Shaping a nanobody against a DUF304 domain-containing protein

This site on a DUF304 domain-containing protein from Streptomycetaceae mixes oily, polar and charged residues across strands and loops. A binder must cover the oily surface without stranding polar groups away from both water and a partner. All structures and effects on binding here are a prediction model's presumably sensible estimates, not measurements.

Target: MPEPLYDRTSRLCAWDDLDPPLRAALQAEAETELLGDIAAVLVGCVETRSMPRRRPGVLSRLLGGGPLRASRTAVVLLPRHLLVAVTDVRTGTTSACSGRLGDITVTEVDQRLAVDSGVSVTTRWSDSSEASSLHIGLGDDPAGASFRGRLRHAVQAAKSS

Starting nanobody: EVQLLESGGGEVQPGGSLRLSCAASGFTVSDNIMSWYRQAPGKQREWVSTIYSDGTKQYAESVKGRFTISRDNAKNTLYLQMSSLRAEDTAVYYCAKSIIRRWGGSPIRVMVDYWGQGTLVTVKP

Predicted starting complex, target first:
Amino acid sequence: MPEPLYDRTSRLCAWDDLDPPLRAALQAEAETELLGDIAAVLVGCVETRSMPRRRPGVLSRLLGGGPLRASRTAVVLLPRHLLVAVTDVRTGTTSACSGRLGDITVTEVDQRLAVDSGVSVTTRWSDSSEASSLHIGLGDDPAGASFRGRLRHAVQAAKSS
Amino acid sequence: EVQLLESGGGEVQPGGSLRLSCAASGFTVSDNIMSWYRQAPGKQREWVSTIYSDGTKQYAESVKGRFTISRDNAKNTLYLQMSSLRAEDTAVYYCAKSIIRRWGGSPIRVMVDYWGQGTLVTVKP
């Protein structure tokens, strides 16, 4: 099996325990997209640290090559929305976007290919006019597994209108 | 210039099968990320399947086990083999050439670069 691209560690966290740049970016995203008060309606929150492996495997060529960079990712689940923020550890640059749970398709990566731990989420993200797929890294740990299950459940529930 | 021309759509009974084709020109299919999307009436366009340049394949959960993406490099053509079709599979299906963008450090975004014109698949009730 190919080697993973990243070593990832997830932790479920309270809103106030998120890394401050991630929390600030998610607050700004919620304000821009009129999603309400995150703290008041939070369903779930996970923070993931992603550390690149020194010798990326065959999969790094799939993803366009170039140096992989360490990052911190927050994923926040609201009753009707999913929010994602990421900070590049080297530069401190932080980006955020959101999508409606009712419009989300979640896919898992084939384990035989050892494609990076996490989930692929396809939707019309708030920062794009067209649908796109975002791979959201999650640890192969209890926190990552717990959040993954909660996300799938929430997407299924949102589509049962 | 890039062109993507879909064909193979039509009417089919529930449980039936269809194979969609997408003839590509202006680039090499095997050197690029290729995808299928679909849009049902009154709904947003949704991702169906992707094949990466190394042949790695991904599928939306709703079609996994029923649809197969493939390509013929000699004909520069992308395919979607659909089986066990259901009424909810009724949609216009689009071929797409995709590109990877980095988004922050870790998340990787796959975005559509070019769209085909679409081919209609109708699964009768």

Numbering runs sequentially along each chain. Each mutant changes the binder and is compared with the reference, the best design so far. CDR2 and CDR3 are binder loops.

Q: What does V110I+V112P in CDR3 do?

A: It is predicted to be strongly advantageous and becomes the reference. I110 keeps valine's backbone hydrogen bond with target S133 and reaches target L113. P112 rests against target E130, where valine had no stable partner, and binder R45 gains a salt bridge to E130. Proline may steady the loop, but neither change is isolated.

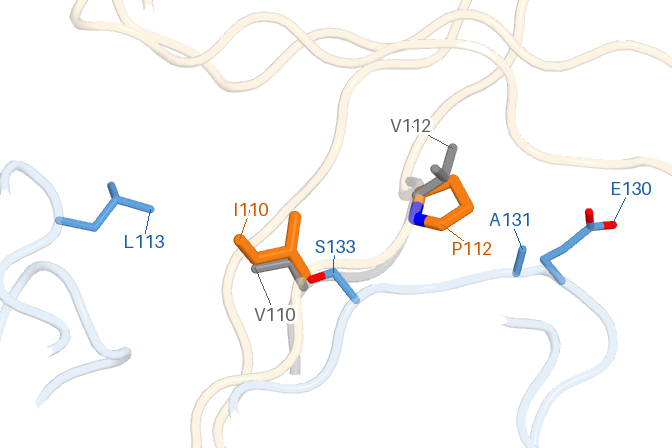
V110I+V112P, with old side chains gray, new ones orange, and target L113, E130, A131 and S133 blue. The close-ups each come from a single predicted structure, whose polar contacts are dashed; only those that persist from model to model count as bonds in the text.

Q: How does G104Y+I110E in CDR3 fare?

A: The pair is predicted to be severely damaging, and no reliable binding arrangement emerges. G104 grazed target V86 and S95, so tyrosine may lack room. Glutamate may also be unwelcome where I110 met oily target L113.

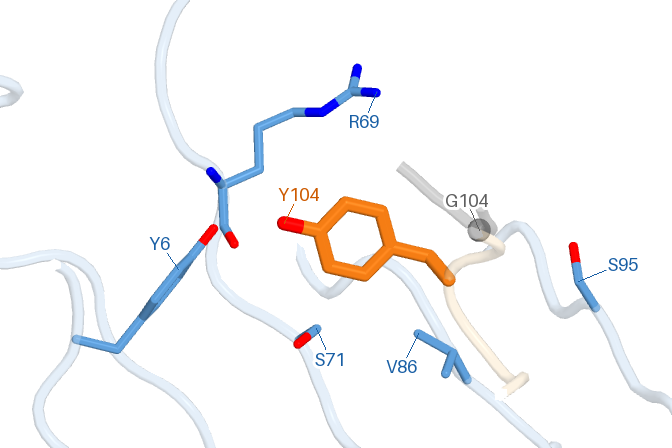
G104Y overlaid on the earlier pose, near target Y6, V86 and S95.

Q: What about Y59H+R109V, spanning CDR2 and CDR3?

A: The prediction is severely damaging, without a dependable complex. Y59 only brushed target T105, whereas R109 lay against target W125 and S132 and paired with target D127. Losing that salt bridge is the likelier cause.

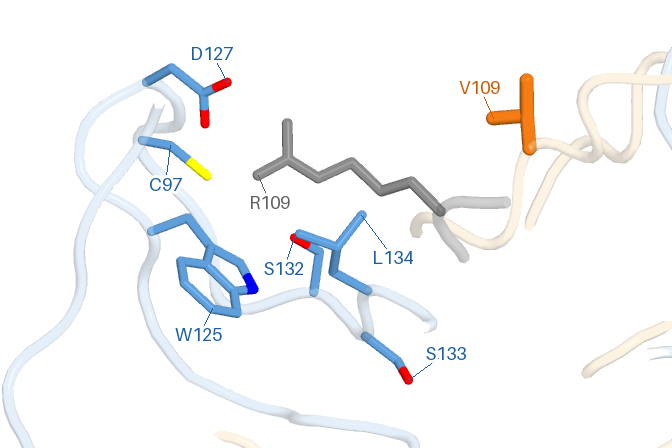
R109V overlaid on the earlier pose, near target W125, D127 and S132.

Q: What follows from R101K+P107Q in CDR3?

A: This is predicted to be advantageous, and both changes carry forward. Q107 keeps proline's contact with target V86 and adds hydrogen bonds to target T73 and the G137 backbone. Its amide plausibly explains the gain, since binder position 101 has no lasting contact either way.

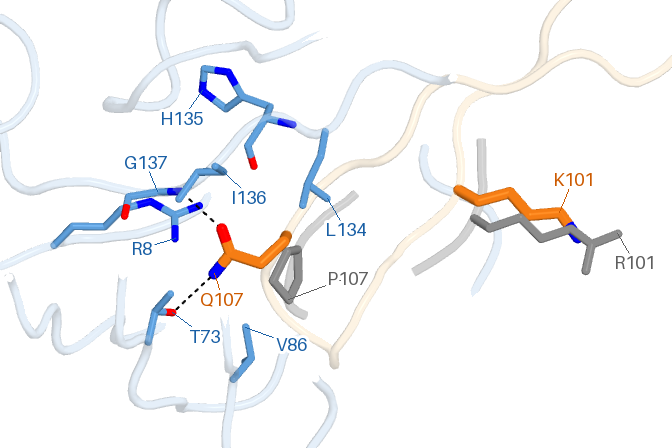
R101K+P107Q with target T73, V86 and G137.

Q: How does Q107E+P112V in CDR3 compare?

A: It is predicted to be strongly damaging. E107 retains glutamine's hydrogen bonds, though burying its charge may be costly. V112 loses proline's contact with target E130, and binder framework residues Y37, Q44 and R45 lose interactions with target A131, R124 and E130, respectively. This fits a positioning role for proline.

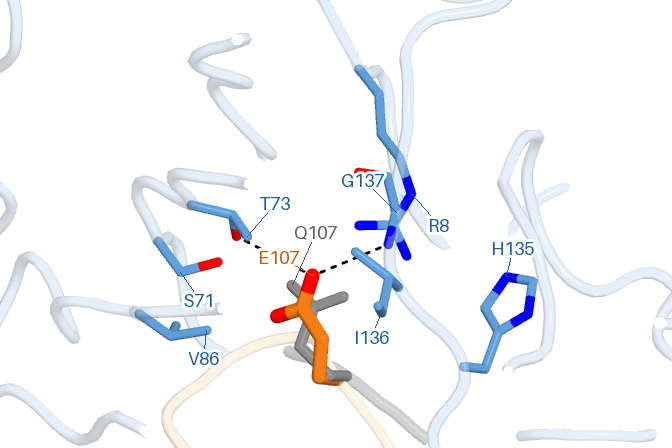
Q107E with target T73, V86 and G137.

Q: What happens with Y52W+I108V, in CDR2 and CDR3?

A: A damaging effect is predicted. W52 keeps tyrosine's contact with target D110 and adds target L113. V108, like isoleucine, meets L113 and pairs with the backbone of target H135. These contacts do not explain the setback.

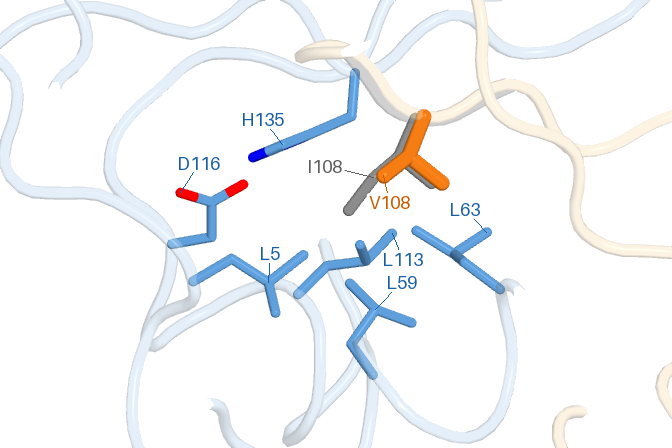
I108V with target L63, L113 and H135.

Q: What does I100L+R102L+G104P+R109K do to CDR3?

A: Together they are predicted to be severely damaging. L100 still meets target L63, L102 trades hydrogen bonds to the target's G65–P67 backbone for L63 contact, and P104 presses against target S95. K109 keeps the salt bridge to target D127 but exchanges target S132 for S128. Proline may distort a turn that needs glycine, though blame cannot be assigned.

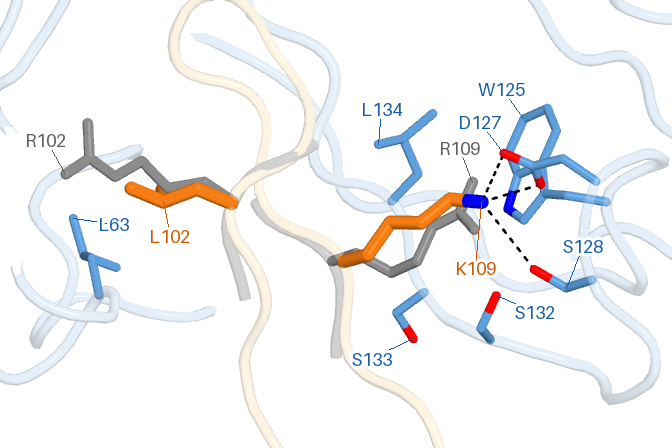
R102L+R109K with target L63, D127, S128 and S132.

Q: And T56S+S98I+R102P+I110V, across both loops?

A: This mutant is predicted to be strongly damaging. P102 loses arginine's hydrogen bonds to target G65–P67, while V110 keeps its backbone bond with target S133. Neither S56 nor I98 engages the target steadily. Proline may bend the loop unfavorably, but the cause is unresolved.

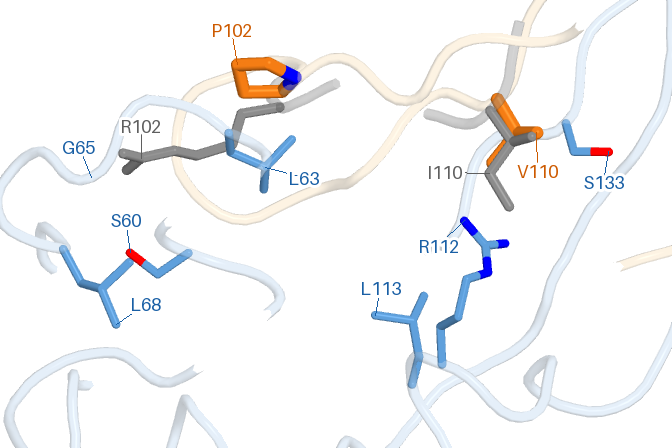
R102P+I110V with target L63, G65 and S133.

Q: How does S53T+T56S+S98M+M111Q, across both loops, fare?

A: It is predicted to be advantageous and becomes the reference. Binder positions 53 and 56 shed faint contacts, 98 remains unengaged, and 111 still skims target S132. Binder R109 regains target W125, while other contacts disappear. The contacts offer no clear explanation.

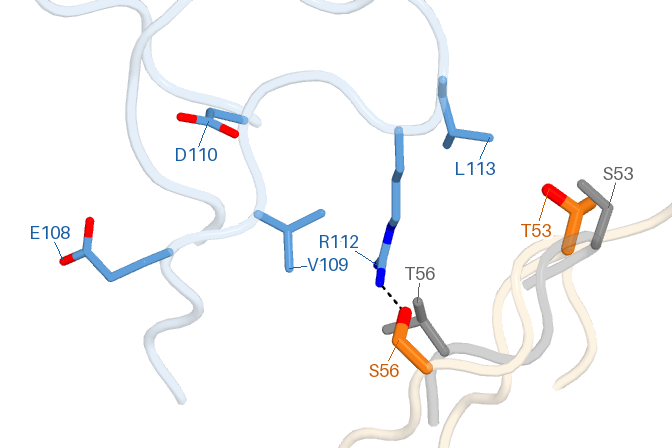
S53T+T56S with target E108, D110 and R112.

Q: What does Y52E+Y59L in CDR2 do?

A: The pair is predicted to be tolerated, leaving the reference unchanged. E52 loses a glancing contact with target S133, and L59 brushes target T105 as tyrosine did. Such marginal contacts probably contribute little.

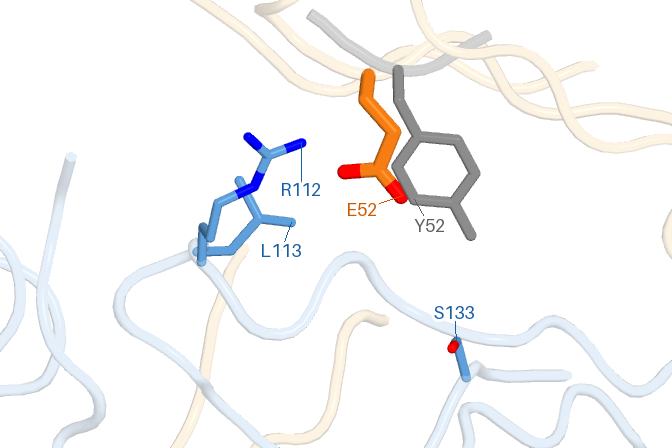
Y52E with target R112, L113 and S133.

Q: What about D54W+Y59S, also in CDR2?

A: These changes are predicted to be tolerated and are not kept. W54 lies against target R112, which aspartate only grazed, while S59 stays lightly in touch with target T105. Aromatic rings can suit arginine, but no net benefit appears.

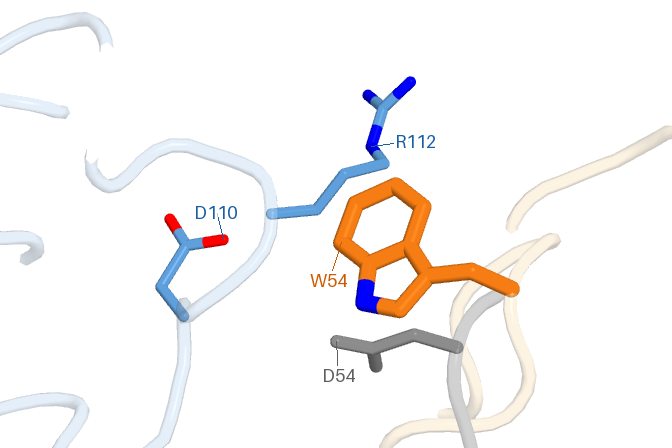
D54W with target D110 and R112.

Q: How does S106T+I110Y in CDR3 compare?

A: The predicted effect is severely damaging. T106 retains contact with target Y6 and S71 but loses a backbone hydrogen bond to target R8. Y110 keeps its backbone bond with target S133 and now presses against that residue. Threonine's branching or tyrosine's bulk may strain the fit.

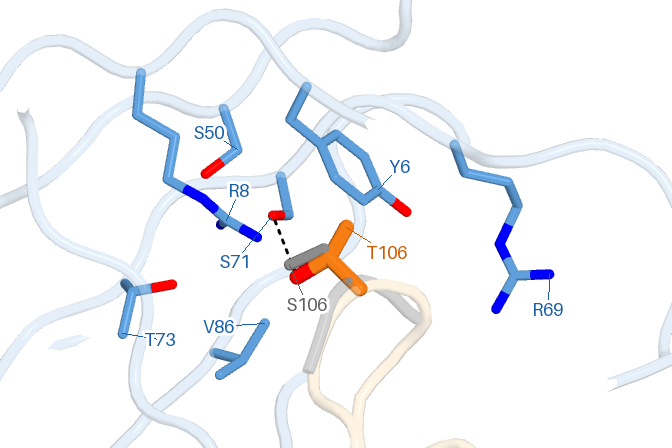
S106T with target Y6, R8 and S71.

Q: What follows from I100F+R102K in CDR3?

A: It is predicted to be tolerated, and the reference stands. F100 extends isoleucine's contact with target L113 to L59, L62 and R112. K102 still meets target L63 but loses the hydrogen bond to target G65. Broader contact need not mean better predicted binding.

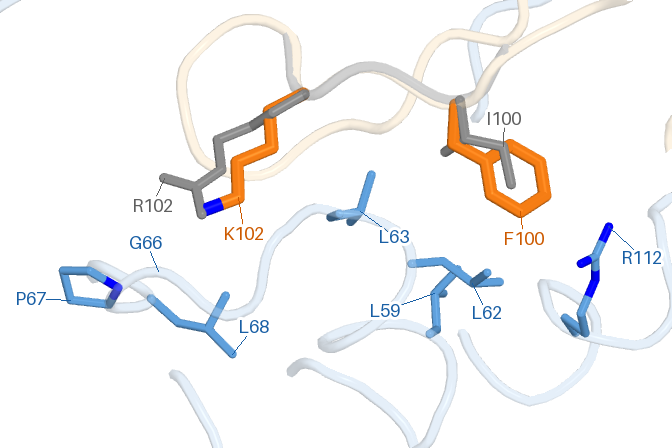
I100F+R102K with target L59, L62, L63 and R112.

Q: What happens with R102D+W103Y in CDR3?

A: This pair is predicted to be tolerated, without replacing the reference. D102 turns a like-charge encounter with target R69 into a salt bridge. Y103 keeps target V86, S95 and L134 but loses tryptophan's other contacts, including its hydrogen bond to target D127. Gain and loss may cancel.

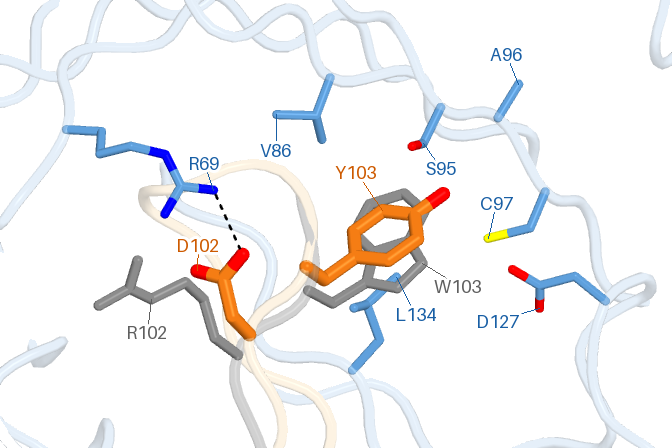
R102D+W103Y with target R69, V86, D127 and L134.

Q: How does Y52E+I108S, across both loops, fare?

A: It is predicted to be tolerated and is not carried forward. E52 has no stable partner. S108 gives up oily contacts with target L63 and V115 but preserves backbone pairing with target H135, which may matter more here.

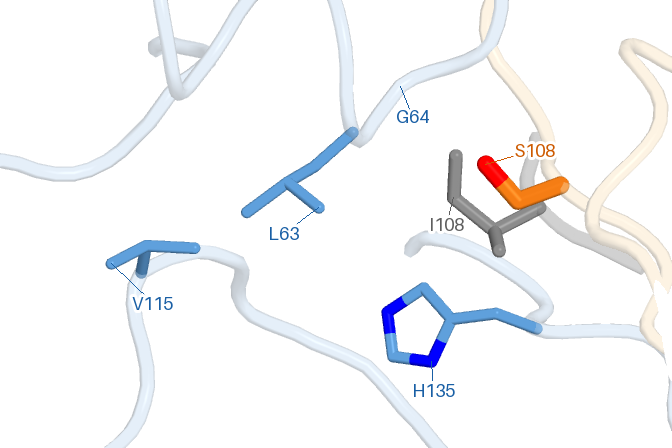
I108S with target L63, V115 and H135.

Q: What does Y52Q+S106L, across both loops, do?

A: The changes are predicted to be tolerated, so the reference stays. Q52 moves from grazing target S133 to meeting target L113. L106 replaces serine's hydrogen bonds with packing against target R69, S71, V86 and D88, and binder Q107 loses its bond to target G137. Packing may offset the lost bonds.

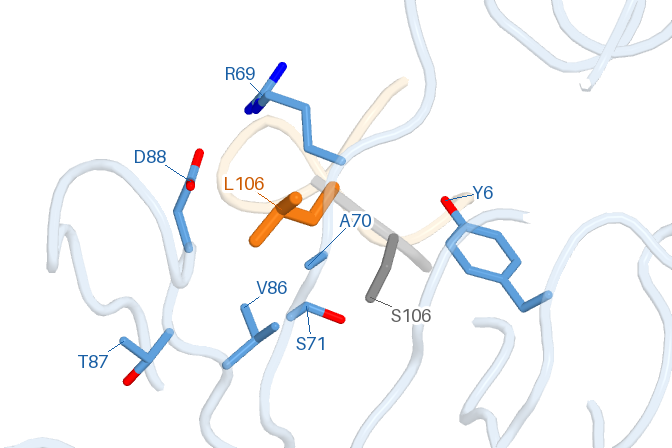
S106L with target R69, S71, V86 and D88.

The best design carries S53T+T56S+S98M+R101K+P107Q+V110I+M111Q+V112P, a combination predicted to be strongly advantageous over the start, with a confidently modelled interface.

Final nanobody: EVQLLESGGGEVQPGGSLRLSCAASGFTVSDNIMSWYRQAPGKQREWVSTIYTDGSKQYAESVKGRFTISRDNAKNTLYLQMSSLRAEDTAVYYCAKMIIKRWGGSQIRIQPDYWGQGTLVTVKP

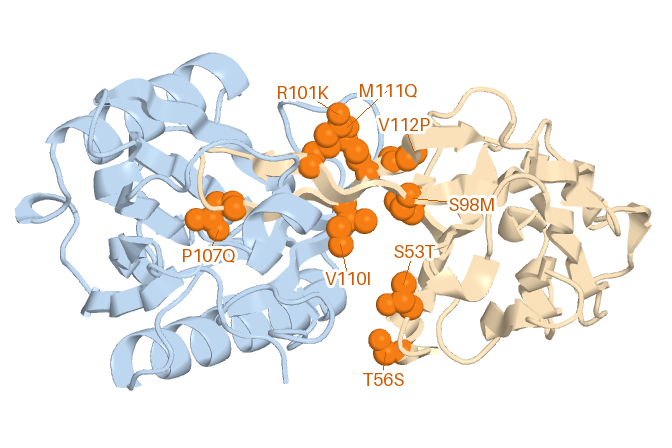
The final complex, with the target pale blue, the binder pale orange and changed side chains as orange spheres.

The predictions favor a CDR3 whose backbone at 108 and 110 pairs with target H135 and S133. Around that pairing, they favor an aromatic residue at binder 103 against target V86 and L134, a neutral amide at 107 for target T73 and G137, and arginine at 109 for target D127. Moderately sized, oily I110 and rigid P112 are favored together, supported by binder framework contacts with target R124, E130 and A131.

CDR2 and binder positions 100, 102, 106 and 108 accept some variety, although extra contact alone brings no assured gain. The predictions argue against replacing binder G104, R109 or P112, placing glutamate at 107 or 110, or introducing P102, T106 or Y110. Each warning comes from combined changes, so the individual culprits remain inferences.